Antibody variants against a PIN domain protein

Our target is a PIN domain-containing protein from Halobacteria: MKVLFDAEALVAFAFDEPGADAVEDVLDDVYNGDVNGYVTTVNLAEFRYVAARLRSAERADAHIAHLERMGVVTYGIDDVWKRASDLKTEYTLSLGDAYALAAAKEEDAGKSEVVLLVGADDDYDELEDTEEFGHLIERFREVSD

We start from this antibody Fv, numbered sequentially along each chain: VH: QVQLQESGPGLVKPSETLSLTCTVSGFSISRAHWHWVRQAPGKGLEWLGVITKSGTAYYNTPFTSRLTISVDTSKNQFSLKLSSVTAADTAVYYCAREYLLALLHWGQGTLVTVSS VL: EIVLTQSPDFQSVTPKEKVTITCRASQSVFDFLHWYQQKPDQSPKLLIKHASKLQSGIPSRFSGSGSGTDFTLTINSLEAEDAATYYCQQTNQWVSTFGQGTKLEIK

Structure prediction before any mutation:
Amino acid sequence: MKVLFDAEALVAFAFDEPGADAVEDVLDDVYNGDVNGYVTTVNLAEFRYVAARLRSAERADAHIAHLERMGVVTYGIDDVWKRASDLKTEYTLSLGDAYALAAAKEEDAGKSEVVLLVGADDDYDELEDTEEFGHLIERFREVSD
Amino acid sequence: QVQLQESGPGLVKPSETLSLTCTVSGFSISRAHWHWVRQAPGKGLEWLGVITKSGTAYYNTPFTSRLTISVDTSKNQFSLKLSSVTAADTAVYYCAREYLLALLHWGQGTLVTVSS
Amino acid sequence: EIVLTQSPDFQSVTPKEKVTITCRASQSVFDFLHWYQQKPDQSPKLLIKHASKLQSGIPSRFSGSGSGTDFTLTINSLEAEDAATYYCQQTNQWVSTFGQGTKLEIK
Repeated sequence: MKVLFDAEALVAFAFDEPGADAVEDVLDDVYNGDVNGYVTTVNLAEFRYVAARLRSAERADAHIAHLERMGVVTYGIDDVWKRASDLKTEYTLSLGDAYALAAAKEEDAGKSEVVLLVGADDDYDELEDTEEFGHLIERFREVSD
Repeated sequence: QVQLQESGPGLVKPSETLSLTCTVSGFSISRAHWHWVRQAPGKGLEWLGVITKSGTAYYNTPFTSRLTISVDTSKNQFSLKLSSVTAADTAVYYCAREYLLALLHWGQGTLVTVSS
Repeated sequence: EIVLTQSPDFQSVTPKEKVTITCRASQSVFDFLHWYQQKPDQSPKLLIKHASKLQSGIPSRFSGSGSGTDFTLTINSLEAEDAATYYCQQTNQWVSTFGQGTKLEIK
């Protein structure tokens, strides 16, 4: 099984936000080797600047190093950029969400069992109920009030 | 259930090599980072080193010239060798499994005495 | 090397009191600091990971706080079974370190 983390999931874990325990459970599976964990280069960049704005670039880099130690691997984007572009054209998605979904779709096409772990982002609402993408999307937290 | 058990000689002569093995059950040794920690009688915990999933070892600075940590995947074991021991190396030796950067699973510890 | 200094080295405590133990790092370890309990003739037991996250199965009277260089372990309403030595550990680097320990005894 493969899991892709969006930036919101990683921020929630790093800063103990709502849903952090659900992300930790997935990271436990990555630590144990039961799940292969990934983050796209675009989502990693997004994590870095969000974490830097919340605290500092030094703290963001420390968290990135520790995610690698936990077993999270950077997913290269060279083979998914056309799919990400098509998704951005067809759906209302941020560029980061389009890359994350494109990577998940690429792995799904390879017959791997894969999920994209996302937060409460509205971008995924339209896709979550579709047959093509719904099975790829797993939320680690509900919409907050 | 993950279990760790240290084994090896309880008595080692000065200047010789201390050799210990940690046997892991309930978990594949290739799936985690594995640590050695020691505690001299009446003293605190002293971190010795780690061997990573990839087989890379990192050692506490005072031990870099004397300490080797290695893995035997066929036996699901990892080992510690500490050369040129002195009485200062008398301690309880623990093996431990890393979990989310912390040490969650520990062996029961084995006392090694360095004495002539 | 990152040095962790605990305070106090020793404390005699009365049951039901609130107890605090501090750990100071020689440089920032962000929140990659963990707390362990060790009773006589036993292996260390993980209490708190990542400065403040309570490990599964640990009583809620234990809590951790801090980030950067200054960290605190708190025991609310001490129990007799909490008499032990407590250690902090940093894992901000592959080369890890422990604090020197804080021994708690019951009055």

Nothing here is measured; all structures and binding effects are computational predictions.

1. If you make the swap heavy Leu101Asp in this binder, predicted binding to the target goes up. In CDR-H3, the leucine rests against target His66, Arg69 and Met70. The aspartate gives up Met70, but forms a salt bridge with Arg69, a hydrogen bond with His66 and a backbone hydrogen bond with target Tyr31. Placing an acid beside that positive arginine plausibly explains the gain, though other contacts shift too. Light Asp31 gains a hydrogen bond to target His63, heavy Glu98 loses one to target Tyr31, and light Lys53 trades its salt bridge with target Asp21 for a bond to the backbone of target Phe13. This candidate becomes the template, the best design so far, on which we build.

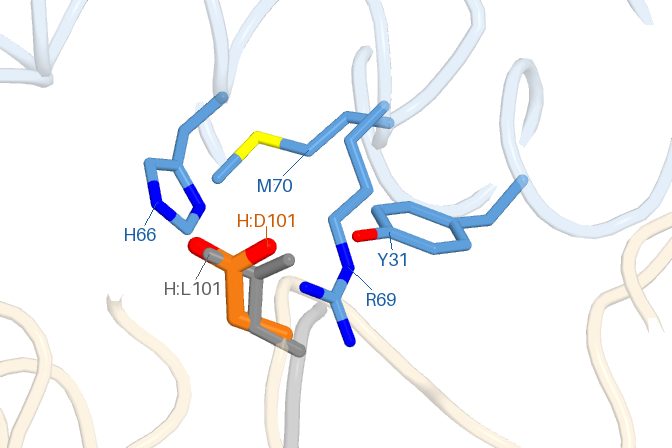
Heavy Leu101Asp, with the old side chain in gray, the new in orange, and target Tyr31, His66, Arg69 and Met70 in blue. Each close-up shows one of several predicted models, with close polar atoms joined by dashes; only those that persist from model to model count as bonds in the text.

2. The candidate bearing heavy Phe27Thr and light Asn92Phe is predicted to engage the target far less tightly than the template does. Heavy Phe27, in CDR-H1, lies against target Asn32, while light Asn92, in CDR-L3, hydrogen-bonds through its backbone to target His66. The variant cannot be placed reliably on the target. Lost packing at the first site or crowding at the second could be responsible, and we keep neither swap.

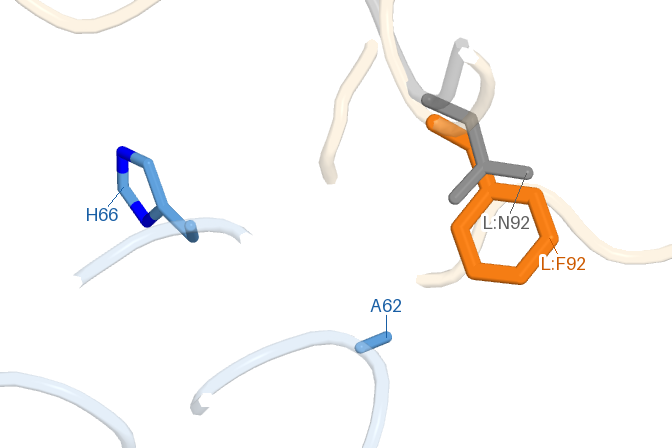
Light Asn92Phe beside target Ala62 and His66.

3. Predicted affinity for the light Asn92Gly variant goes down sharply. The asparagine's bond to target His66 uses the backbone, which glycine also has, yet no dependable complex emerges. That contact alone doesn't explain the loss; perhaps glycine leaves the loop too flexible. The template stands.

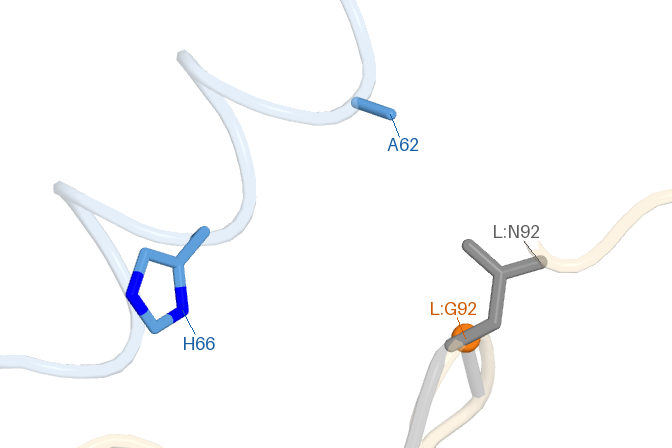
Light Asn92Gly with target Ala62 and His66.

4. We try heavy His33Tyr with light Lys53Ser; binding drops steeply, according to the model. Heavy His33, in CDR-H1, hydrogen-bonds to the backbone of target Arg69. Light Lys53, in CDR-L2, bonds to the backbone of target Phe13 and touches target Asp16. Tyrosine may be too large, or serine too short, but the new arrangement is uncertain and we cannot separate the two. We set both aside.

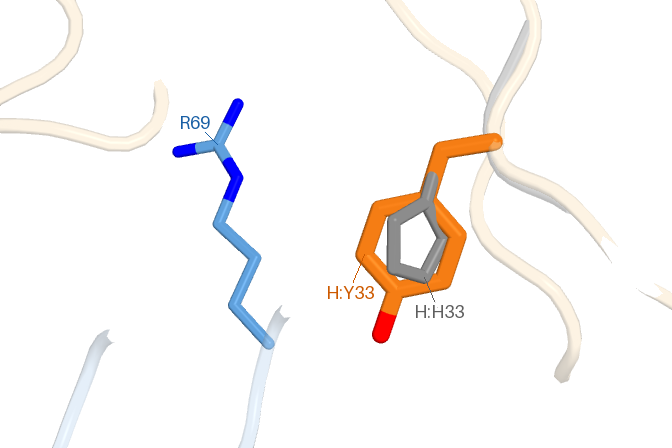
Heavy His33Tyr near target Arg69, with the variant laid onto the template's pose.

5. If you make light Asp31Trp, expected binding goes far down. This CDR-L1 aspartate forms a salt bridge with target Arg59 and sits against target His63, hydrogen-bonding to it. Tryptophan removes the charge and brings a bulky ring, probably a poor match for this polar patch. Its contacts cannot be assigned with confidence, and we stay with the template.

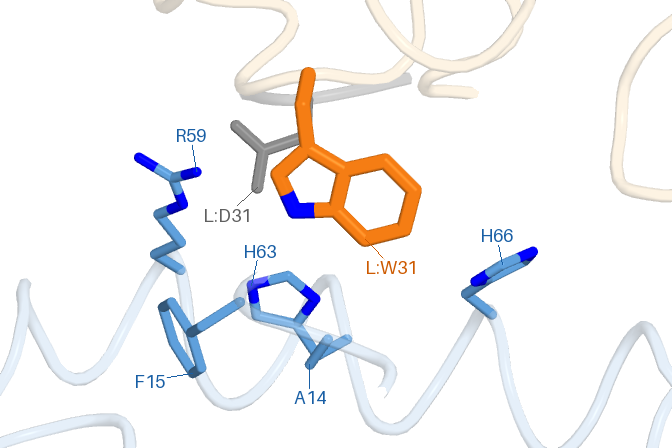
Light Asp31Trp among target Phe15, Arg59, His63 and His66.

6. The binder bearing light Trp94Tyr is modelled as holding the target much less tightly than the template does. The CDR-L3 tryptophan lies against target Arg69, and broad aromatic rings make good partners for arginine's flat, charged end. Tyrosine's smaller ring may cover it less well, though we have no trustworthy structure to show that. The tryptophan stays.

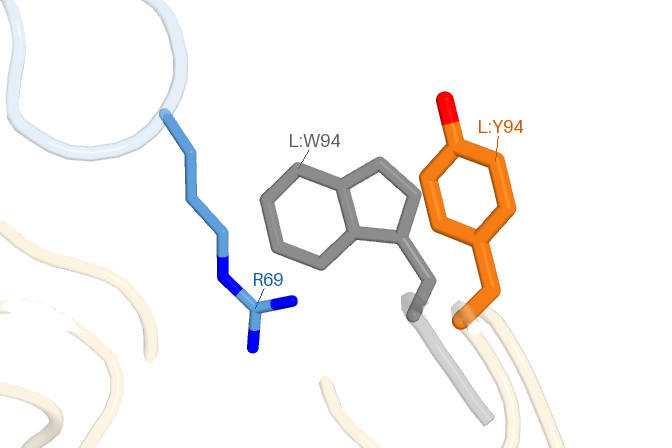
Light Trp94Tyr beside target Arg69, superimposed on the template's pose.

7. Predicted affinity for the candidate with heavy Phe27Thr and light Phe32Asp falls a long way. Two aromatic rings are removed: heavy Phe27 from target Asn32, and light Phe32, in CDR-L1, from target Ala62, His63 and His66. A small, charged aspartate seems ill suited to covering that helix. However, the binding geometry is unresolved, and heavy Phe27Thr also appears in candidate 2, so either swap could be at fault. Neither is carried forward.

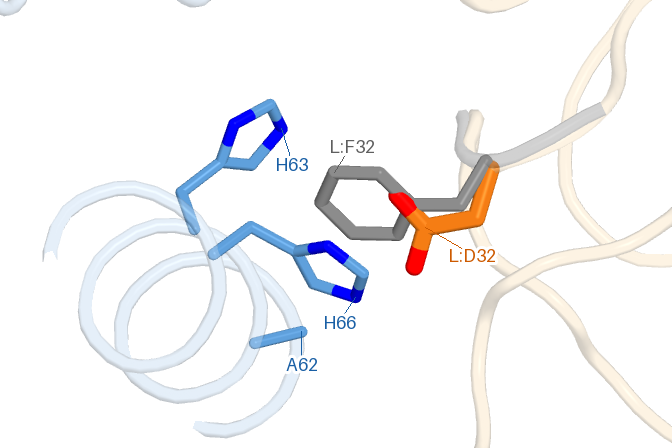
Light Phe32Asp overlaid on the template's pose, with target Ala62, His63 and His66.

8. Next we try heavy Asp101Lys; computed binding drops heavily. The aspartate pairs with target Arg69 and hydrogen-bonds to target His66, whereas the lysine variant finds no convincing fit. At this position, negative ranks above neutral and positive fares badly, which suggests that the arginine's charge sets the preference. We keep the aspartate.

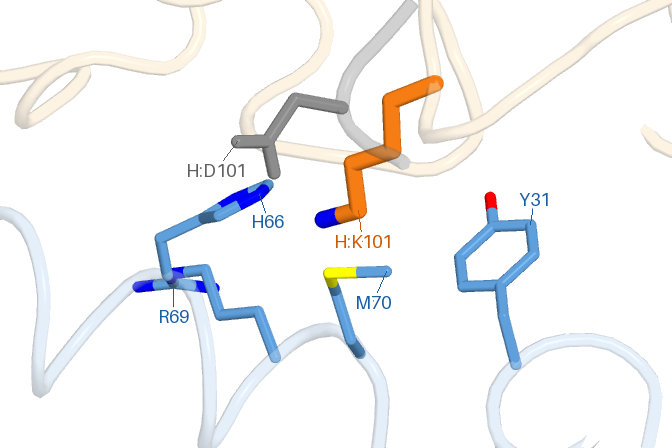
Heavy Asp101Lys among target Tyr31, His66, Arg69 and Met70.

9. Make heavy Glu98Leu, and predicted binding goes down by a wide margin. This CDR-H3 glutamate also forms a salt bridge with target Arg69. Where the leucine would sit is unclear, but it has no charge to offer, so the arginine appears to favor an acid here as well. The template is unchanged.

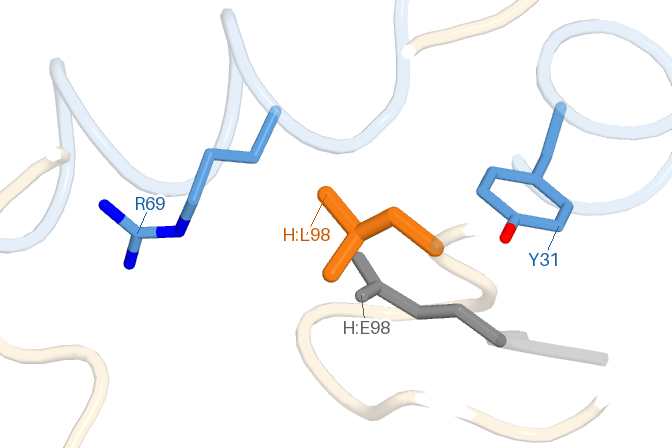
Heavy Glu98Leu with target Tyr31 and Arg69.

10. The candidate bearing light Asp31Glu and light Asn92Leu is predicted to engage the target more tightly than the template does. Light Glu31 keeps the salt bridge to target Arg59 and the hydrogen bond to target His63, though it no longer nestles against that histidine. Light Leu92 keeps the backbone bond to target His66. These contacts don't explain the gain, and this comparison alone cannot assign it to either swap. Both enter the template.

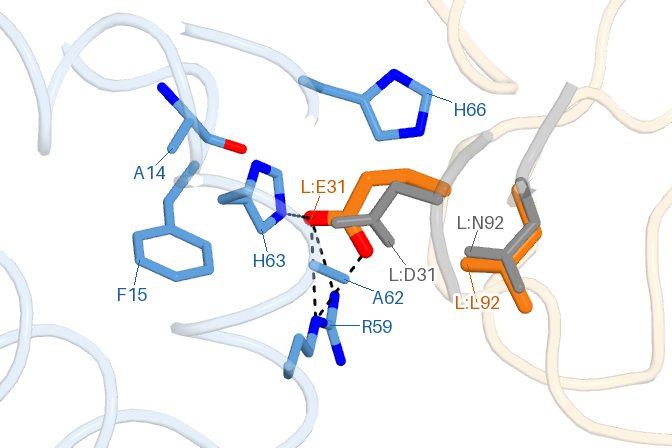
Light Asp31Glu and light Asn92Leu near target Arg59, Ala62, His63 and His66.

11. Predicted affinity for the variant with light Phe32Thr and light Lys53Arg is far lower. Threonine offers much less surface than phenylalanine to target Ala62, His63 and His66. Arginine keeps lysine's charge, but its wider tip may fit differently by target Phe13 and Asp16. Without a reliable model of the complex, both explanations remain open, and we retain the template.

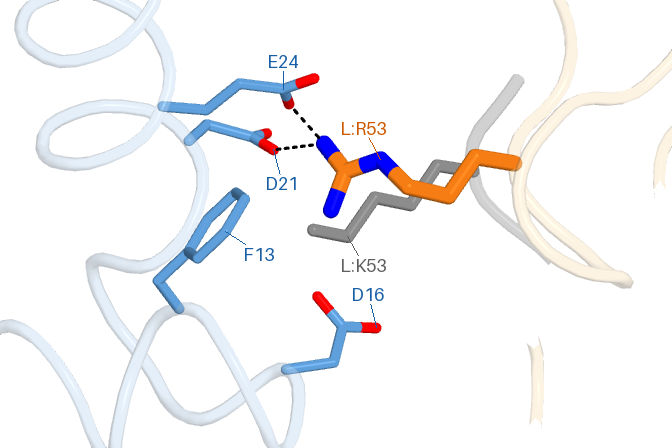
Light Lys53Arg with target Phe13, Asp16, Asp21 and Glu24.

12. We try heavy Tyr99Asn; binding rises, according to the model. The CDR-H3 tyrosine both leans on target Asp28 and hydrogen-bonds to it. Asparagine keeps just the hydrogen bond, while neighboring heavy Leu100 picks up contact with target Asp28 and Tyr31. The smaller side chain may let that leucine settle closer. This candidate becomes the template.

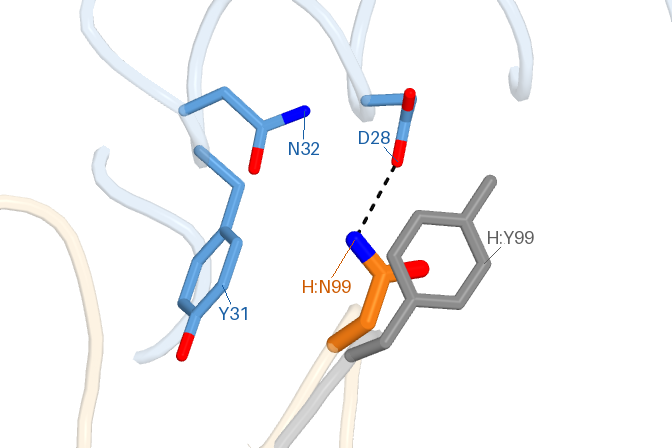
Heavy Tyr99Asn beside target Asp28, Tyr31 and Asn32.

13. If you make light Glu31Asp, restoring the starting residue, predicted binding stays about where it is. The salt bridge to target Arg59 persists, while the hydrogen bond to target His63 disappears. Charge therefore seems to matter more than length here, which points indirectly to light Leu92 as the source of candidate 10's gain. The template keeps its glutamate.

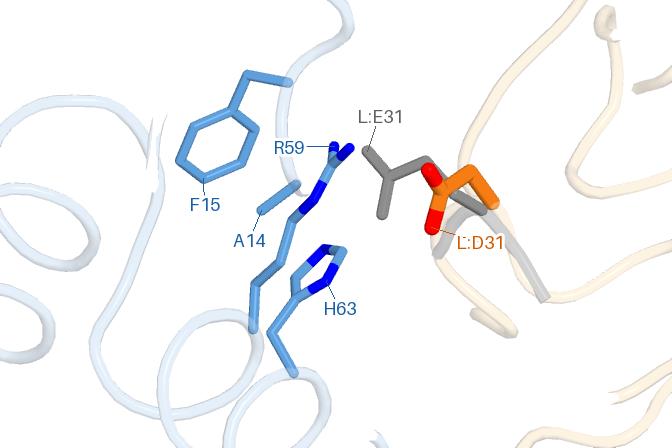
Light Glu31Asp with target Ala14, Phe15, Arg59 and His63.

14. The binder bearing light Thr91Asp is expected to engage the target far more weakly than the template does. This CDR-L3 threonine makes a backbone hydrogen bond to target His66, and the aspartate variant has no well-defined placement. Since the backbone atoms remain, the cause isn't evident; a charge here may disturb the loop or be costly to bury. We keep threonine.

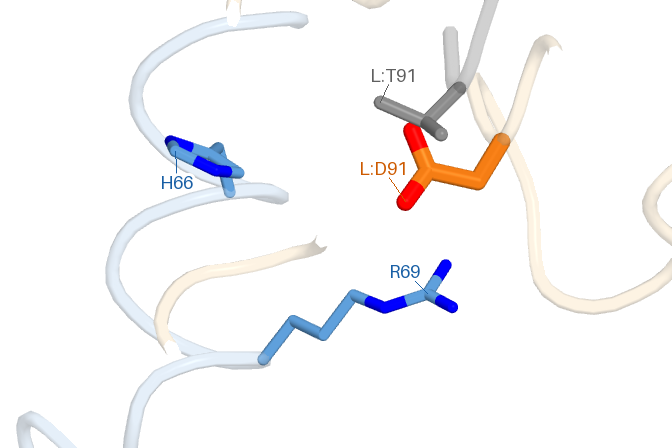
Light Thr91Asp near target His66 and Arg69.

15. Predicted affinity for the candidate with heavy His35Ile and heavy Leu100Val goes down steeply. Heavy His35, in CDR-H1, only grazes target Arg69, whereas heavy Leu100 nestles among target Glu24, Leu27, Asp28, Tyr31 and Met70. Valine may be too short to fill that space, or isoleucine may upset the antibody's own packing. The complex is too uncertain to tell us, and neither swap is kept.

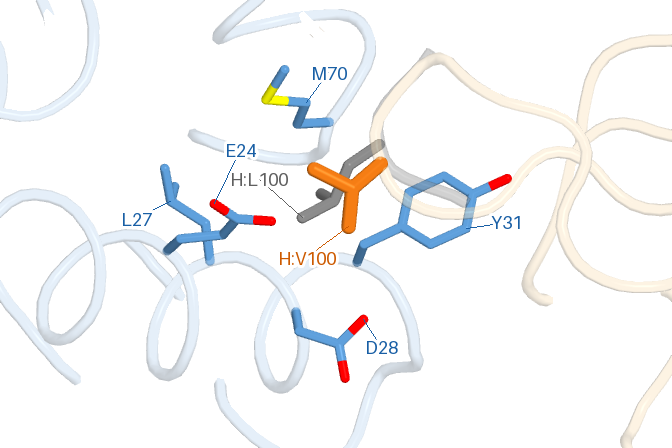
Heavy Leu100Val laid onto the template's pose, among target Glu24, Leu27, Asp28, Tyr31 and Met70.

The highest-ranked design is candidate 12, carrying heavy Tyr99Asn, heavy Leu101Asp, light Asp31Glu and light Asn92Leu. It is predicted to bind far better than the start, and its interface is modelled with confidence.

Here is its sequence: VH: QVQLQESGPGLVKPSETLSLTCTVSGFSISRAHWHWVRQAPGKGLEWLGVITKSGTAYYNTPFTSRLTISVDTSKNQFSLKLSSVTAADTAVYYCARENLDALLHWGQGTLVTVSS VL: EIVLTQSPDFQSVTPKEKVTITCRASQSVFEFLHWYQQKPDQSPKLLIKHASKLQSGIPSRFSGSGSGTDFTLTINSLEAEDAATYYCQQTLQWVSTFGQGTKLEIK

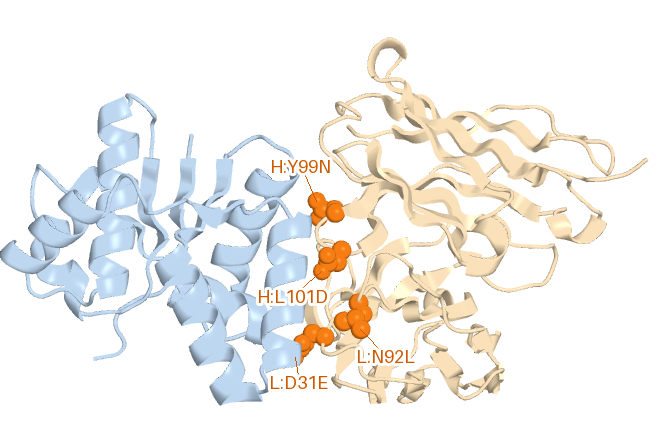
The whole final complex, with the target in pale blue, the binder in pale orange, and side chains that differ from the start as orange spheres.

So what does this target want from a binder? The predictions favor acids facing its arginines: heavy Glu98 and Asp101 at target Arg69, and either glutamate or aspartate at light 31 for target Arg59. They also favor the broad ring of light Trp94 against target Arg69, a compact hydrogen-bonding asparagine at heavy 99 for target Asp28, and probably leucine at light 92, whose backbone meets target His66.

The preferred design also keeps hydrophobic side chains on the target's helices, notably heavy Leu100 and light Phe30 and Phe32. Its basic residues meet the target's acids: heavy Arg31 pairs with target Asp34, light Lys49 with target Glu24, and light Lys53 with target Asp16 and Glu24. These look worth preserving, though none is tested on its own.

Finally, the predictions argue against leucine or lysine at heavy 101, hydrophobic replacements for the acids at heavy 98 and light 31, glycine at light 92, and a smaller ring at light 94. They also disfavor aspartate at light 91, so an added acid seems to help only where it is well placed to meet a positive partner.